# Mutating a nanobody against a fibronectin type-III domain-containing protein

The target was a fibronectin type-III domain-containing protein from *Phaeodactylum tricornutum*.

Target sequence: MSVPKAPTLNFIEASETTIVVEFDPSSDAGVSYILQWKDHSQPWSAASTKTIRASSGKTKAEAEPLEPGTTYCVRLMVRDASGQDGEPSPQLVLDTEQVGCTPKADKACCILL

Starting nanobody, numbered sequentially along the chain: QVKLEESGGGLVQAGRSLRLSCAASEHTSRLYPTGWFRQAPGKERESVAVINDWRDRTSYADSVKGRFTISRDNAKKTLYLQMNSLKPEDTAVYYCAASVGRPGYLSSWGQGTQVTVSS

Backbone model:
């Protein structure tokens, strides 16, 4: 049997230090879900990971702690009962928020001088 | 439908330069191109350079820092990538990414432009 393909992540919300995503767990027994995230500039080999316990329905997962005003890549992997990893989900590319900044302003948005 | 369009790719010798451009097909769209990514055959798509919407600040992958410069012309809604001192390992399809109506979420991607760097 092959490892199931990772479900697509949906972006829910970001704060200054967190990114929350959501997925629909597969019906396959014995699989684990691994949330991976990294600063966009770093290789995936340096990514942080968290094992996510699936619920009976839509499952939320949170990448934390993160740096404010920073661009992150986030993806999901499935690991089968034998410990083999499947193909990861398409990555999401997400910014954490920054207090005192507004996006798309013509001027510098950060107040911290 | 409004699309992101990359241009400026091609075949060049190592040590040379290229400049990539990315723009929305319509000037009035809500697409704000903010990032460049690349994917070589058999490899994962990797980040190259981004402009963070919240900070309006550039950041780069370590492998391109000092050689590549991302910039944006806000009046034209055009994103650029100046690629200097090109190396064969820079060979990839380069993709532009944009946020759409939700700042800090790069949800729209171009079709890509091929960059090939020969030794």
């Amino acid at each position: 049997m092959s490892v199931p393909k990772a479900p697509t992540l949906n972006f829910i919300e970001a704060s200054e230090t967190t990114i929350v995503v959501e997925f629909d767990p597969s019906s396959d027994a014995g699989v684990s879900y691994i949330l991976q995230w990294k600063d966009h500039s770093q290789p995936w080999s340096a990514a942080s990971t968290k094992t996510i316990r699936a619920s009976s329905g839509k499952t939320k997962a949170e990448a934390e702690p993160l740096e404010p005003g920073t661009t992150y890549c986030v993806r999901l992997m499935v690991r089968d009962a034998s410990g083999q990893d499947g193909e990861p989900s398409p990555q999401l590319v997400l910014d954490t928020e920054q207090v005192g900044c507004t996006p798309k302003a013509d001027k510098a948005c950060c107040i911290l001088l | 439908q409004v699309k992101l369009e990359e241009s400026g790719g091609g075949l060049v010798q190592a040590g040379r330069s290229l400049r990539l451009s990315c723009a929305a097909s319509e000037h009035t769209s809500r697409l704000y191109p903010t990032g460049w990514f690349r994917q070589a055959p058999g490899k994962e798509r990797e980040s190259v350079a981004v402009i963070n919407d919240w900070r309006d600040r550039t950041s780069y992958a370590d492998s391109v820092k000092g050689r590549f410069t991302i910039s944006r012309d806000n009046a034209k809604k055009t994103l650029y990538l100046q690629m200097n001192s090109l190396k064969p390992e820079d060979t990839a399809v380069y993709y532009c990414a944009a946020s759409v109506g939700r700042p800090g979420y790069l949800s729209s991607w171009g079709q890509g432009t091929q960059v090939t760097v020969s030794s």

All structures and effects on binding described here were computed rather than measured.

## Round 1: Arg102Tyr and Leu106Asp

The first round examined Arg102Tyr and Leu106Asp, both in the nanobody's CDR3. Predicted binding was greatly diminished, and the variant could not be placed reliably on the target. Arg102 had touched target Phe11 and hydrogen-bonded to the Ile12 backbone. Leu106 had rested against target Val93, with a hydrogen bond between their backbones. A charged aspartate may have suited that nonpolar neighbor poorly, although the two mutations were not separated.

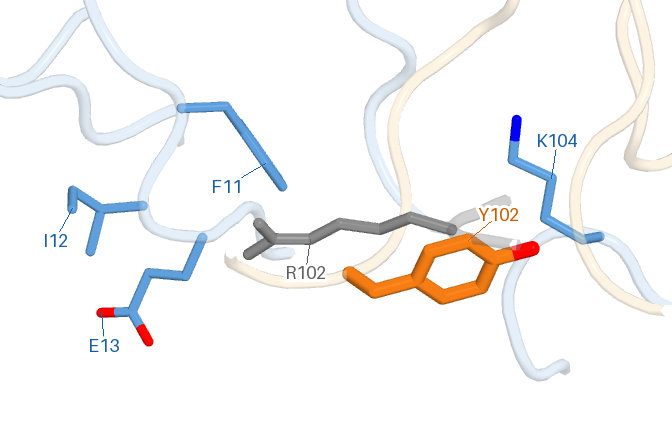
Arg102Tyr near target Phe11, Ile12 and Glu13, with the old side chain gray, the new one orange and target residues blue. Here and below, any dashes link polar atoms that lie close in one sampled model; some don't hold up in repeat predictions, and the text doesn't count them.

## Round 2: Arg30Asn, Ser59Asn, Ser99Phe and Leu106Tyr

Predicted affinity after Arg30Asn, Ser59Asn, Ser99Phe and Leu106Tyr stood far below that of the best design so far, still the starting nanobody. No dependable binding position emerged. Arg30 had made no lasting contact and Ser99 had only grazed target Lys104. The likelier costs lay at Ser59 in CDR2, which had hydrogen-bonded to target His40, and at Leu106, where a bulkier ring may have crowded target Val93.

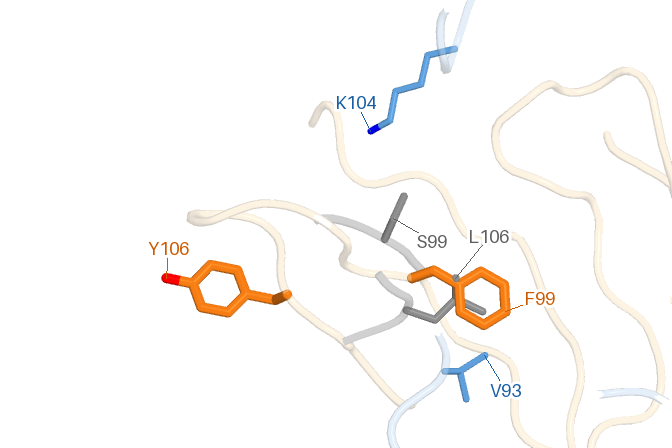
Ser99Phe and Leu106Tyr laid onto the earlier pose, beside target Val93 and Lys104.

## Round 3: Tyr32His, Arg102Thr and Gly104Phe

By the model's reckoning, the Tyr32His, Arg102Thr and Gly104Phe variant was a much weaker binder than the starting design. Position 32 in CDR1 lost touch with target Lys104, and position 102 with target Phe11 and Ile12. Gly104 had formed a backbone hydrogen bond with target Asp95, whereas phenylalanine merely leaned on it. The nanobody shifted, gaining hydrogen bonds to target Gly69 and Gln42 but losing those from its Asn52 to target Thr71 and its Asp53 to target Asp95. The gains apparently did not compensate.

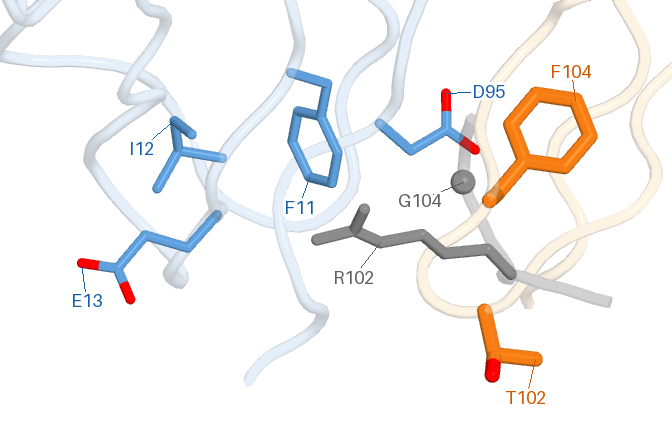
Gly104Phe and Arg102Thr with target Phe11, Ile12 and Asp95.

## Round 4: Asn52Asp and Gly101Val

When Asn52Asp and Gly101Val were introduced into the starting design, predicted binding declined steeply and the placement became uncertain. Asn52 in CDR2 had hydrogen-bonded to target Thr71 and the Gly69 backbone. Aspartate lacks the amide's hydrogen-bond donor and would bring negative charge near target Asp95, a plausible double penalty. Gly101 had no lasting contact, but valine could have constrained CDR3.

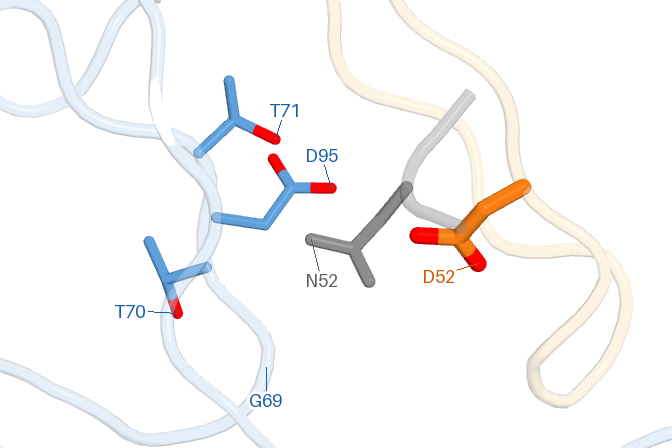
Asn52Asp laid onto the earlier pose, near target Gly69, Thr71 and Asp95.

## Round 5: Tyr32Met, Ser59Lys and Arg102Leu

This round tested Tyr32Met, Ser59Lys and Arg102Leu. Modelled binding was severely weakened, with no trustworthy arrangement of the complex. Tyr32 had lain against target Lys104. Leucine could not reproduce the side-chain hydrogen bonding of Arg102, and a long, charged lysine was probably a poor substitute for the small serine at target His40.

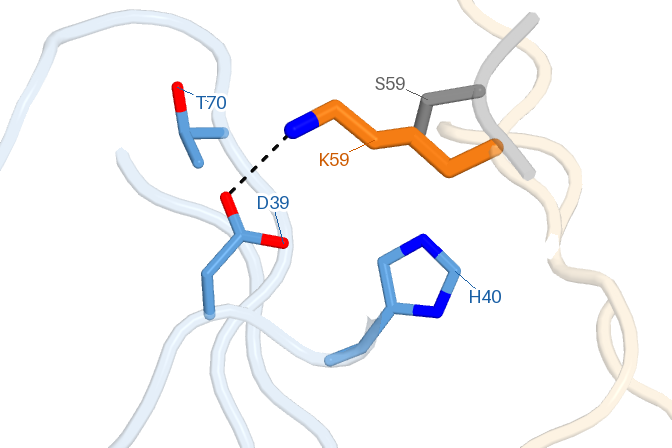
Ser59Lys beside target Asp39, His40 and Thr70.

## Round 6: Arg30Ser and Asp53Thr

After Arg30Ser and Asp53Thr, computed affinity stood above that of the starting design, and this variant became the best design so far. Position 30 made no lasting contact in either form. In CDR2, Asp53 had hydrogen-bonded through its backbone to target Asp95, holding like charges close together. Threonine kept that bond, removed the negative charge and added a side-chain hydrogen bond to Asp95. Replacing repulsion with a hydroxyl partner was the likeliest explanation, though Arg30Ser may have contributed.

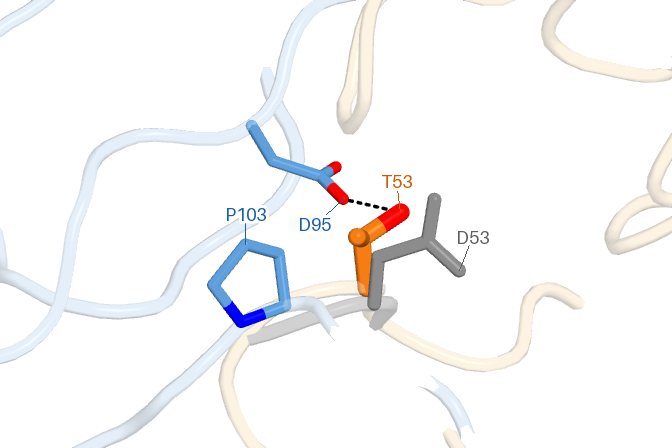
Asp53Thr with target Asp95 and Pro103.

## Round 7: Ser29Phe, Trp54Arg and Gly104Arg

The model rated the Ser29Phe, Trp54Arg and Gly104Arg variant a far weaker binder than the best design so far and could not position it with confidence. Trp54 had lain against target Glu97 and Pro103, Gly104 had bonded to the backbone of target Asp95, and Ser29 had no steady partner. Arginines might be expected to suit this acidic region, so charge alone did not explain the result.

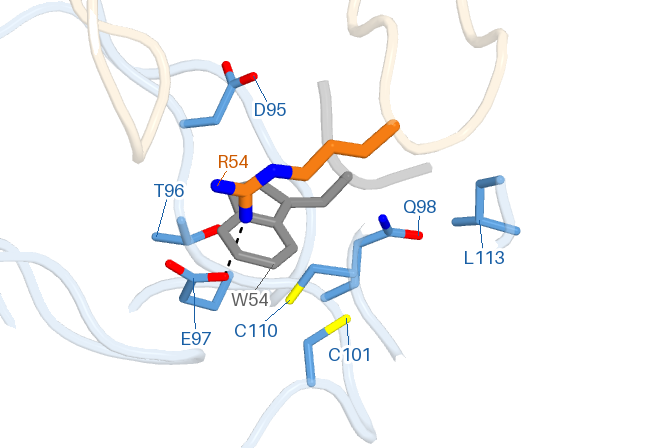
Trp54Arg among target Asp95, Glu97, Gln98 and Cys110.

## Round 8: Arg57Val and Arg102Gln

With Arg57Val and Arg102Gln introduced, predicted binding held about steady, and the round 6 design was retained. Position 57 had no lasting contact before or after. Gln102 still touched target Phe11 but lacked the hydrogen bond to Ile12. A shift also separated nanobody Asn52 from target Asp95, and nanobody Trp54 from target Pro103. Neither arginine appeared essential in this design.

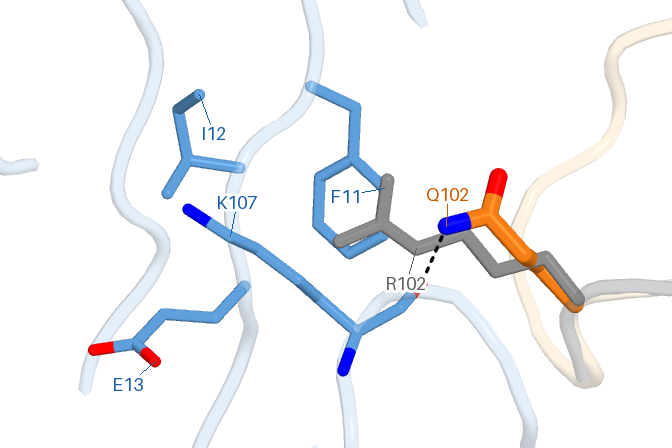
Arg102Gln near target Phe11, Ile12 and Glu13.

## Round 9: Pro33Leu, Trp54Arg, Arg102Gly and Gly104Arg

Pro33Leu, Trp54Arg, Arg102Gly and Gly104Arg were examined together. Predicted binding was enhanced, and all four were carried forward. Where Pro33 in CDR1 had made no lasting contact, leucine reached target Thr71, Val93 and Leu94, a largely nonpolar strand surface. Arg54 traded the tryptophan's contacts for Gln98, Cys109 and Cys110 of the target, hydrogen-bonding to Gln98 and the Cys109 backbone. Gly102 gave up its contacts, and Arg104 only brushed target Leu94 and Asp95.

The nanobody shifted, so that its Arg57 bonded to the target's Gly69 backbone while its Asn52 let go of Gly69 and Thr71. The same two new arginines had accompanied a large predicted loss in round 7, so their context evidently mattered. Leu33 was a plausible source of the gain, but it was not isolated.

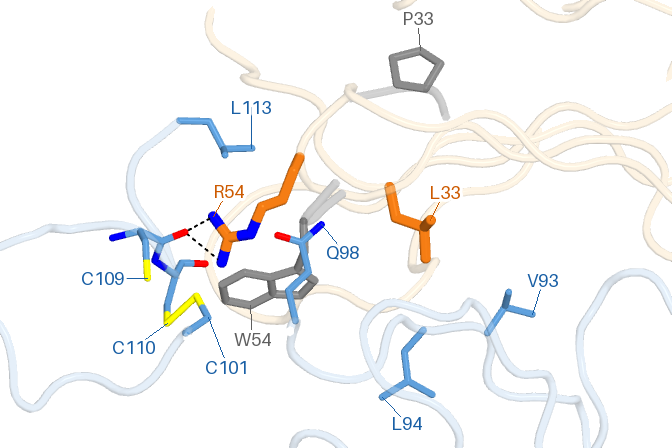
Trp54Arg and Pro33Leu, with the old binder laid onto the new pose, near target Val93, Leu94, Gln98 and Cys109.

## Round 10: Thr53Val, Arg55Met and Tyr105Asp

Expected affinity after Thr53Val, Arg55Met and Tyr105Asp fell well below that of the round 9 design. Valine resembles threonine without its hydroxyl, and Val53 no longer bonded to target Asp95. Tyr105 in CDR3 had covered target Phe11 and Leu92, whereas the short, charged aspartate scarcely reached Phe11 and Leu94. Met55 gained a contact with target Gln98 that the arginine had lacked, but the pose shifted and nanobody Leu33 left target Leu94. Lost nonpolar contact probably contributed.

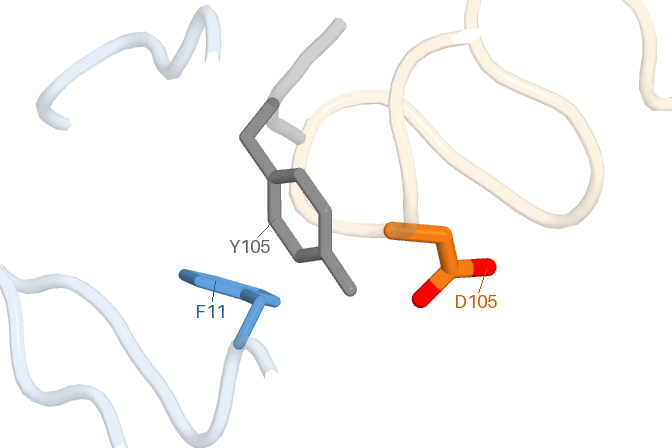
Tyr105Asp beside target Phe11, with the old binder laid onto the new pose.

## Round 11: Leu33Asn and Tyr105Phe

According to the model, the Leu33Asn and Tyr105Phe variant bound much more weakly than the best design so far, without settling into a credible position. Phenylalanine retained the ring that had met target Phe11 and Leu92, while asparagine put a polar amide where leucine had met target Val93 and Leu94. Leu33Asn was therefore the stronger suspect, although the tyrosine hydroxyl may also have mattered.

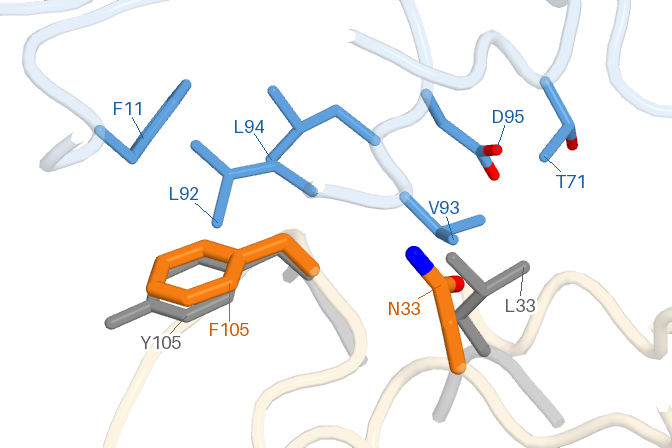
Tyr105Phe and Leu33Asn with target Phe11, Leu92, Val93 and Leu94.

## Round 12: Thr53Lys, Arg57Leu and Ser59Gln

When Thr53Lys, Arg57Leu and Ser59Gln entered the best design so far, predicted binding dropped sharply and no reliable pose remained. All three CDR2 residues had hydrogen-bonded to the target: Thr53 to Asp95, Arg57 to the Gly69 backbone and Ser59 to His40. Leucine has no side-chain donor, and lysine and glutamine may have been too long to replace compact hydroxyl residues.

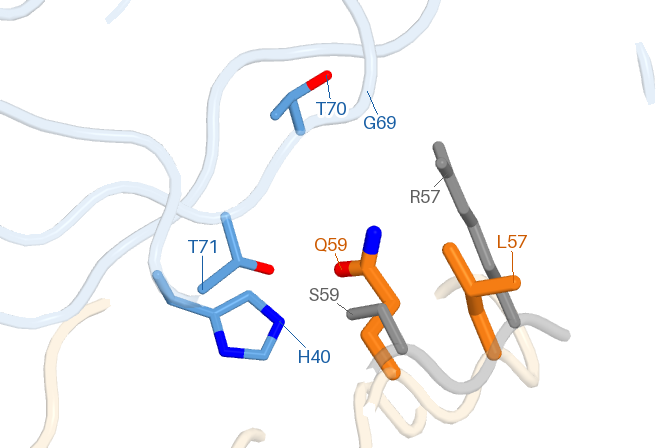
Ser59Gln and Arg57Leu near target His40, Gly69 and Thr71.

## Round 13: Arg54Met, Ser59Ile, Tyr105Val and Leu106Gln

The next variant carried Arg54Met, Ser59Ile, Tyr105Val and Leu106Gln. Its computed binding was heavily reduced and its placement unresolved. Positions 54 and 59 lost the polar groups that had bonded to target Gln98, Cys109 and His40. In CDR3, valine offered less surface to target Phe11, and glutamine was a polar neighbor for target Val93. Any of these could have contributed.

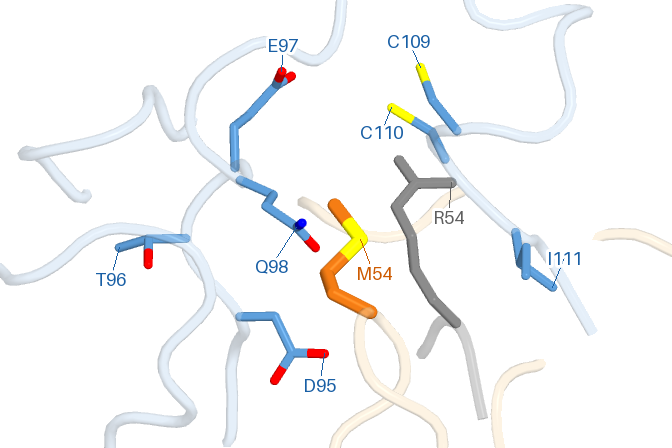
Arg54Met near target Glu97, Gln98, Cys109 and Cys110.

## Round 14: Leu31Asn, Thr34Ala and Pro103Ile

Following Leu31Asn, Thr34Ala and Pro103Ile, predicted affinity stood above that of the round 9 design, making this the best design so far. None of these CDR1 and CDR3 positions steadily touched the target before or after, so direct contacts did not explain the gain. Altered loop shape was one possibility.

Elsewhere, nanobody Glu44 met target Trp44, nanobody Arg55 met target Gln98, and nanobody Asn52 hydrogen-bonded to target Asp95. Thr53 lost its bonds to that aspartate, so they were apparently dispensable here, and nanobody Tyr32 parted from target Leu113.

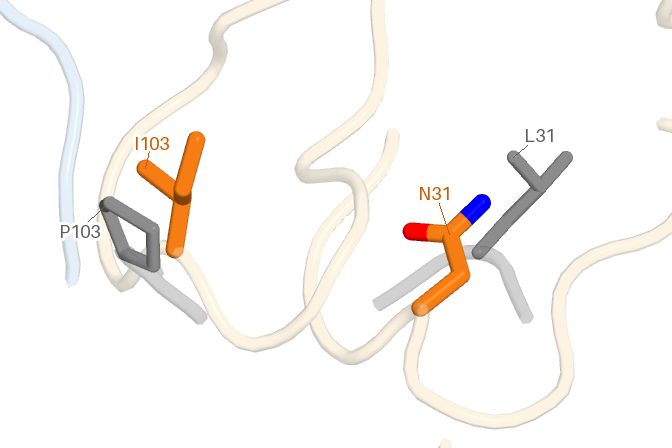
Pro103Ile and Leu31Asn, with no target residue close enough to be drawn.

## Round 15: Arg55Asp, Arg57Tyr, Ser59Thr and Leu106Pro

The model judged the Arg55Asp, Arg57Tyr, Ser59Thr and Leu106Pro variant a far weaker binder than the round 14 design. There, Arg55 had formed a salt bridge with target Glu97, and Arg57 had bridged to target Asp95 while bonding to Thr71. The variant bound in a different pose, with Asp55 pairing with target Lys107, Tyr57 meeting Lys107 and Ala108, and Thr59 leaving His40 for Leu113. Pro106 lost target Val93, consistent with proline's lack of a backbone NH. Losing both charge complementarity and this backbone pairing probably undermined the earlier pose.

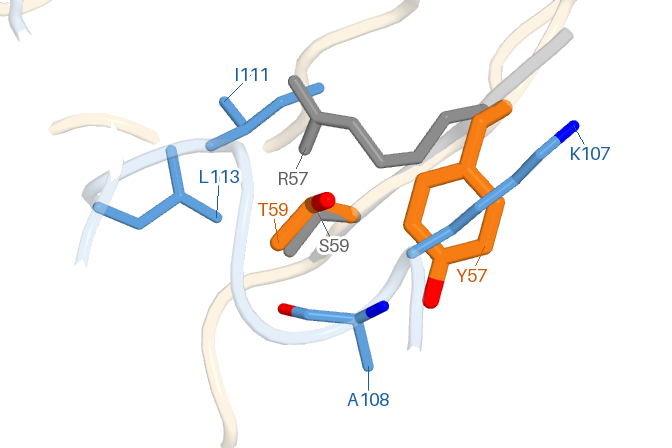
Arg57Tyr and Ser59Thr near target Lys107, Ala108 and Leu113, with the old binder laid onto the new pose.

## Round 16: Arg54Tyr and Leu106Glu

On introducing Arg54Tyr and Leu106Glu, modelled binding declined greatly. Position 54 by now had no lasting contact, and tyrosine added none. Glu106 lost both the backbone bond and the nonpolar contact with target Val93. As the nanobody shifted, its Ile103 reached target Phe11, but its Tyr105 left that residue, its Leu33 left target Leu94, and its Arg104 lost a salt bridge with target Glu97. Charge at position 106 was the more likely cause.

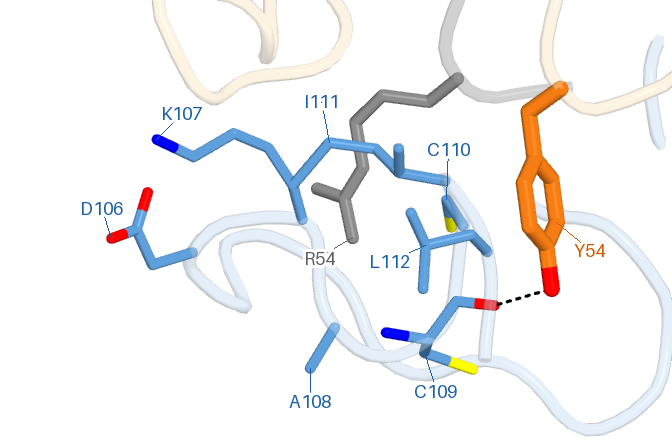
Arg54Tyr near the target segment from Asp106 to Leu112.

## Round 17: Leu33Ser and Arg57Ser

This round examined Leu33Ser and Arg57Ser. Predicted binding was much diminished, and the model found no convincing placement. Serine was probably too small to replace Leu33 against target Leu94 and Asp95, and it could not reproduce the salt bridge from Arg57 to Asp95. Removing Arg57 had been tolerated in round 8, but it then had no steady partner.

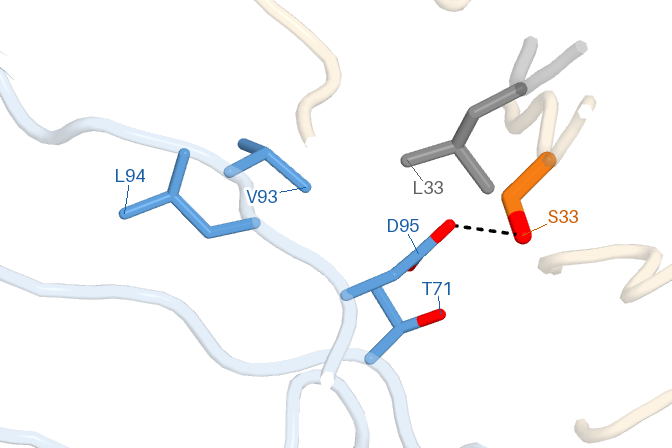
Leu33Ser near target Thr71, Val93, Leu94 and Asp95.

## Round 18: Leu33Gly, Arg54Ser, Arg104Trp and Leu106Phe

Computed affinity after Leu33Gly, Arg54Ser, Arg104Trp and Leu106Phe stood far below that of the best design so far. Gly33 exchanged the leucine's side-chain contacts for a backbone bond to target Asp95, and Ser54 only skimmed target Gln98. Trp104 spread over target Phe11, Ala14, Asp95 and Glu97 and gained a backbone bond to Asp95, but forfeited the Glu97 salt bridge. Phe106 preserved the interactions with target Val93. The pose shifted, and nanobody Arg57 lost target Thr71 and Asp95. The added aromatic surface seemingly could not offset the missing leucine contacts and charge pairs.

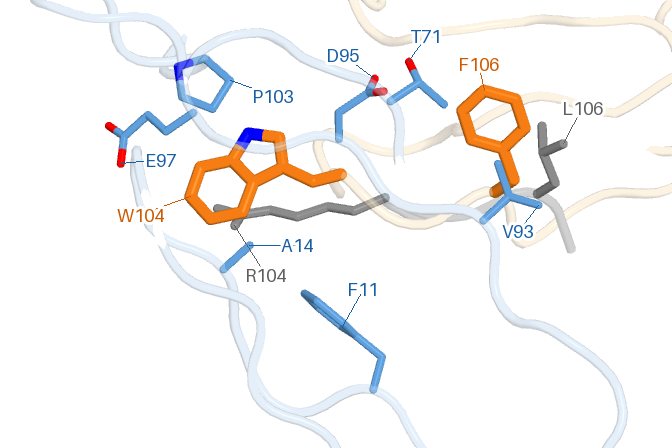
Arg104Trp and Leu106Phe with target Phe11, Ala14, Val93, Asp95 and Glu97.

## The resulting design

The round 14 design was the best overall, with a confidently modelled interface and far stronger predicted binding than the start. It combined Arg30Ser, Leu31Asn, Pro33Leu, Thr34Ala, Asp53Thr, Trp54Arg, Arg102Gly, Pro103Ile and Gly104Arg.

Final sequence: QVKLEESGGGLVQAGRSLRLSCAASEHTSSNYLAGWFRQAPGKERESVAVINTRRDRTSYADSVKGRFTISRDNAKKTLYLQMNSLKPEDTAVYYCAASVGGIRYLSSWGQGTQVTVSS

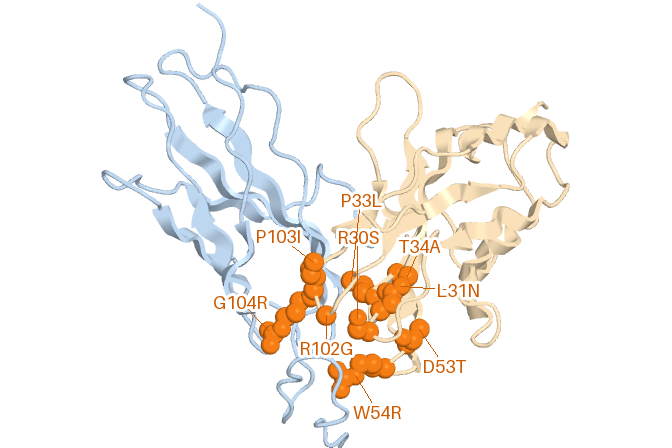
The final complex, with the target pale blue, the binder pale orange and side chains that differ from the start as orange spheres.

## What this target wants from a binder

The predictions favored nonpolar cover for the target's strand surface: nanobody Leu33 on Leu94, Tyr105 on Phe11 and Leu92, and Phe37 and Leu106 on Val93, with position 106 also pairing through its backbone. Beside this surface, they favored positive charge and hydrogen-bond donors, with nanobody Arg57 and Asn52 at target Asp95, and Arg55 and Arg104 at target Glu97.

Target His40 was met by the nanobody's small Ser47 and Ser59 and by Val50, and every variant that replaced Ser59 was predicted to bind far worse. Framework Glu44 paired with target Arg75, and framework Asp62 bonded to target Ser41 and Gln42, though neither was mutated.

The predictions disfavored acidic residues facing target Asp95 or Glu97, small or polar replacements for Leu33, aspartate at 105, and charge or proline at 106. Because every mutation was tested alongside others, these preferences remained inferences about single positions.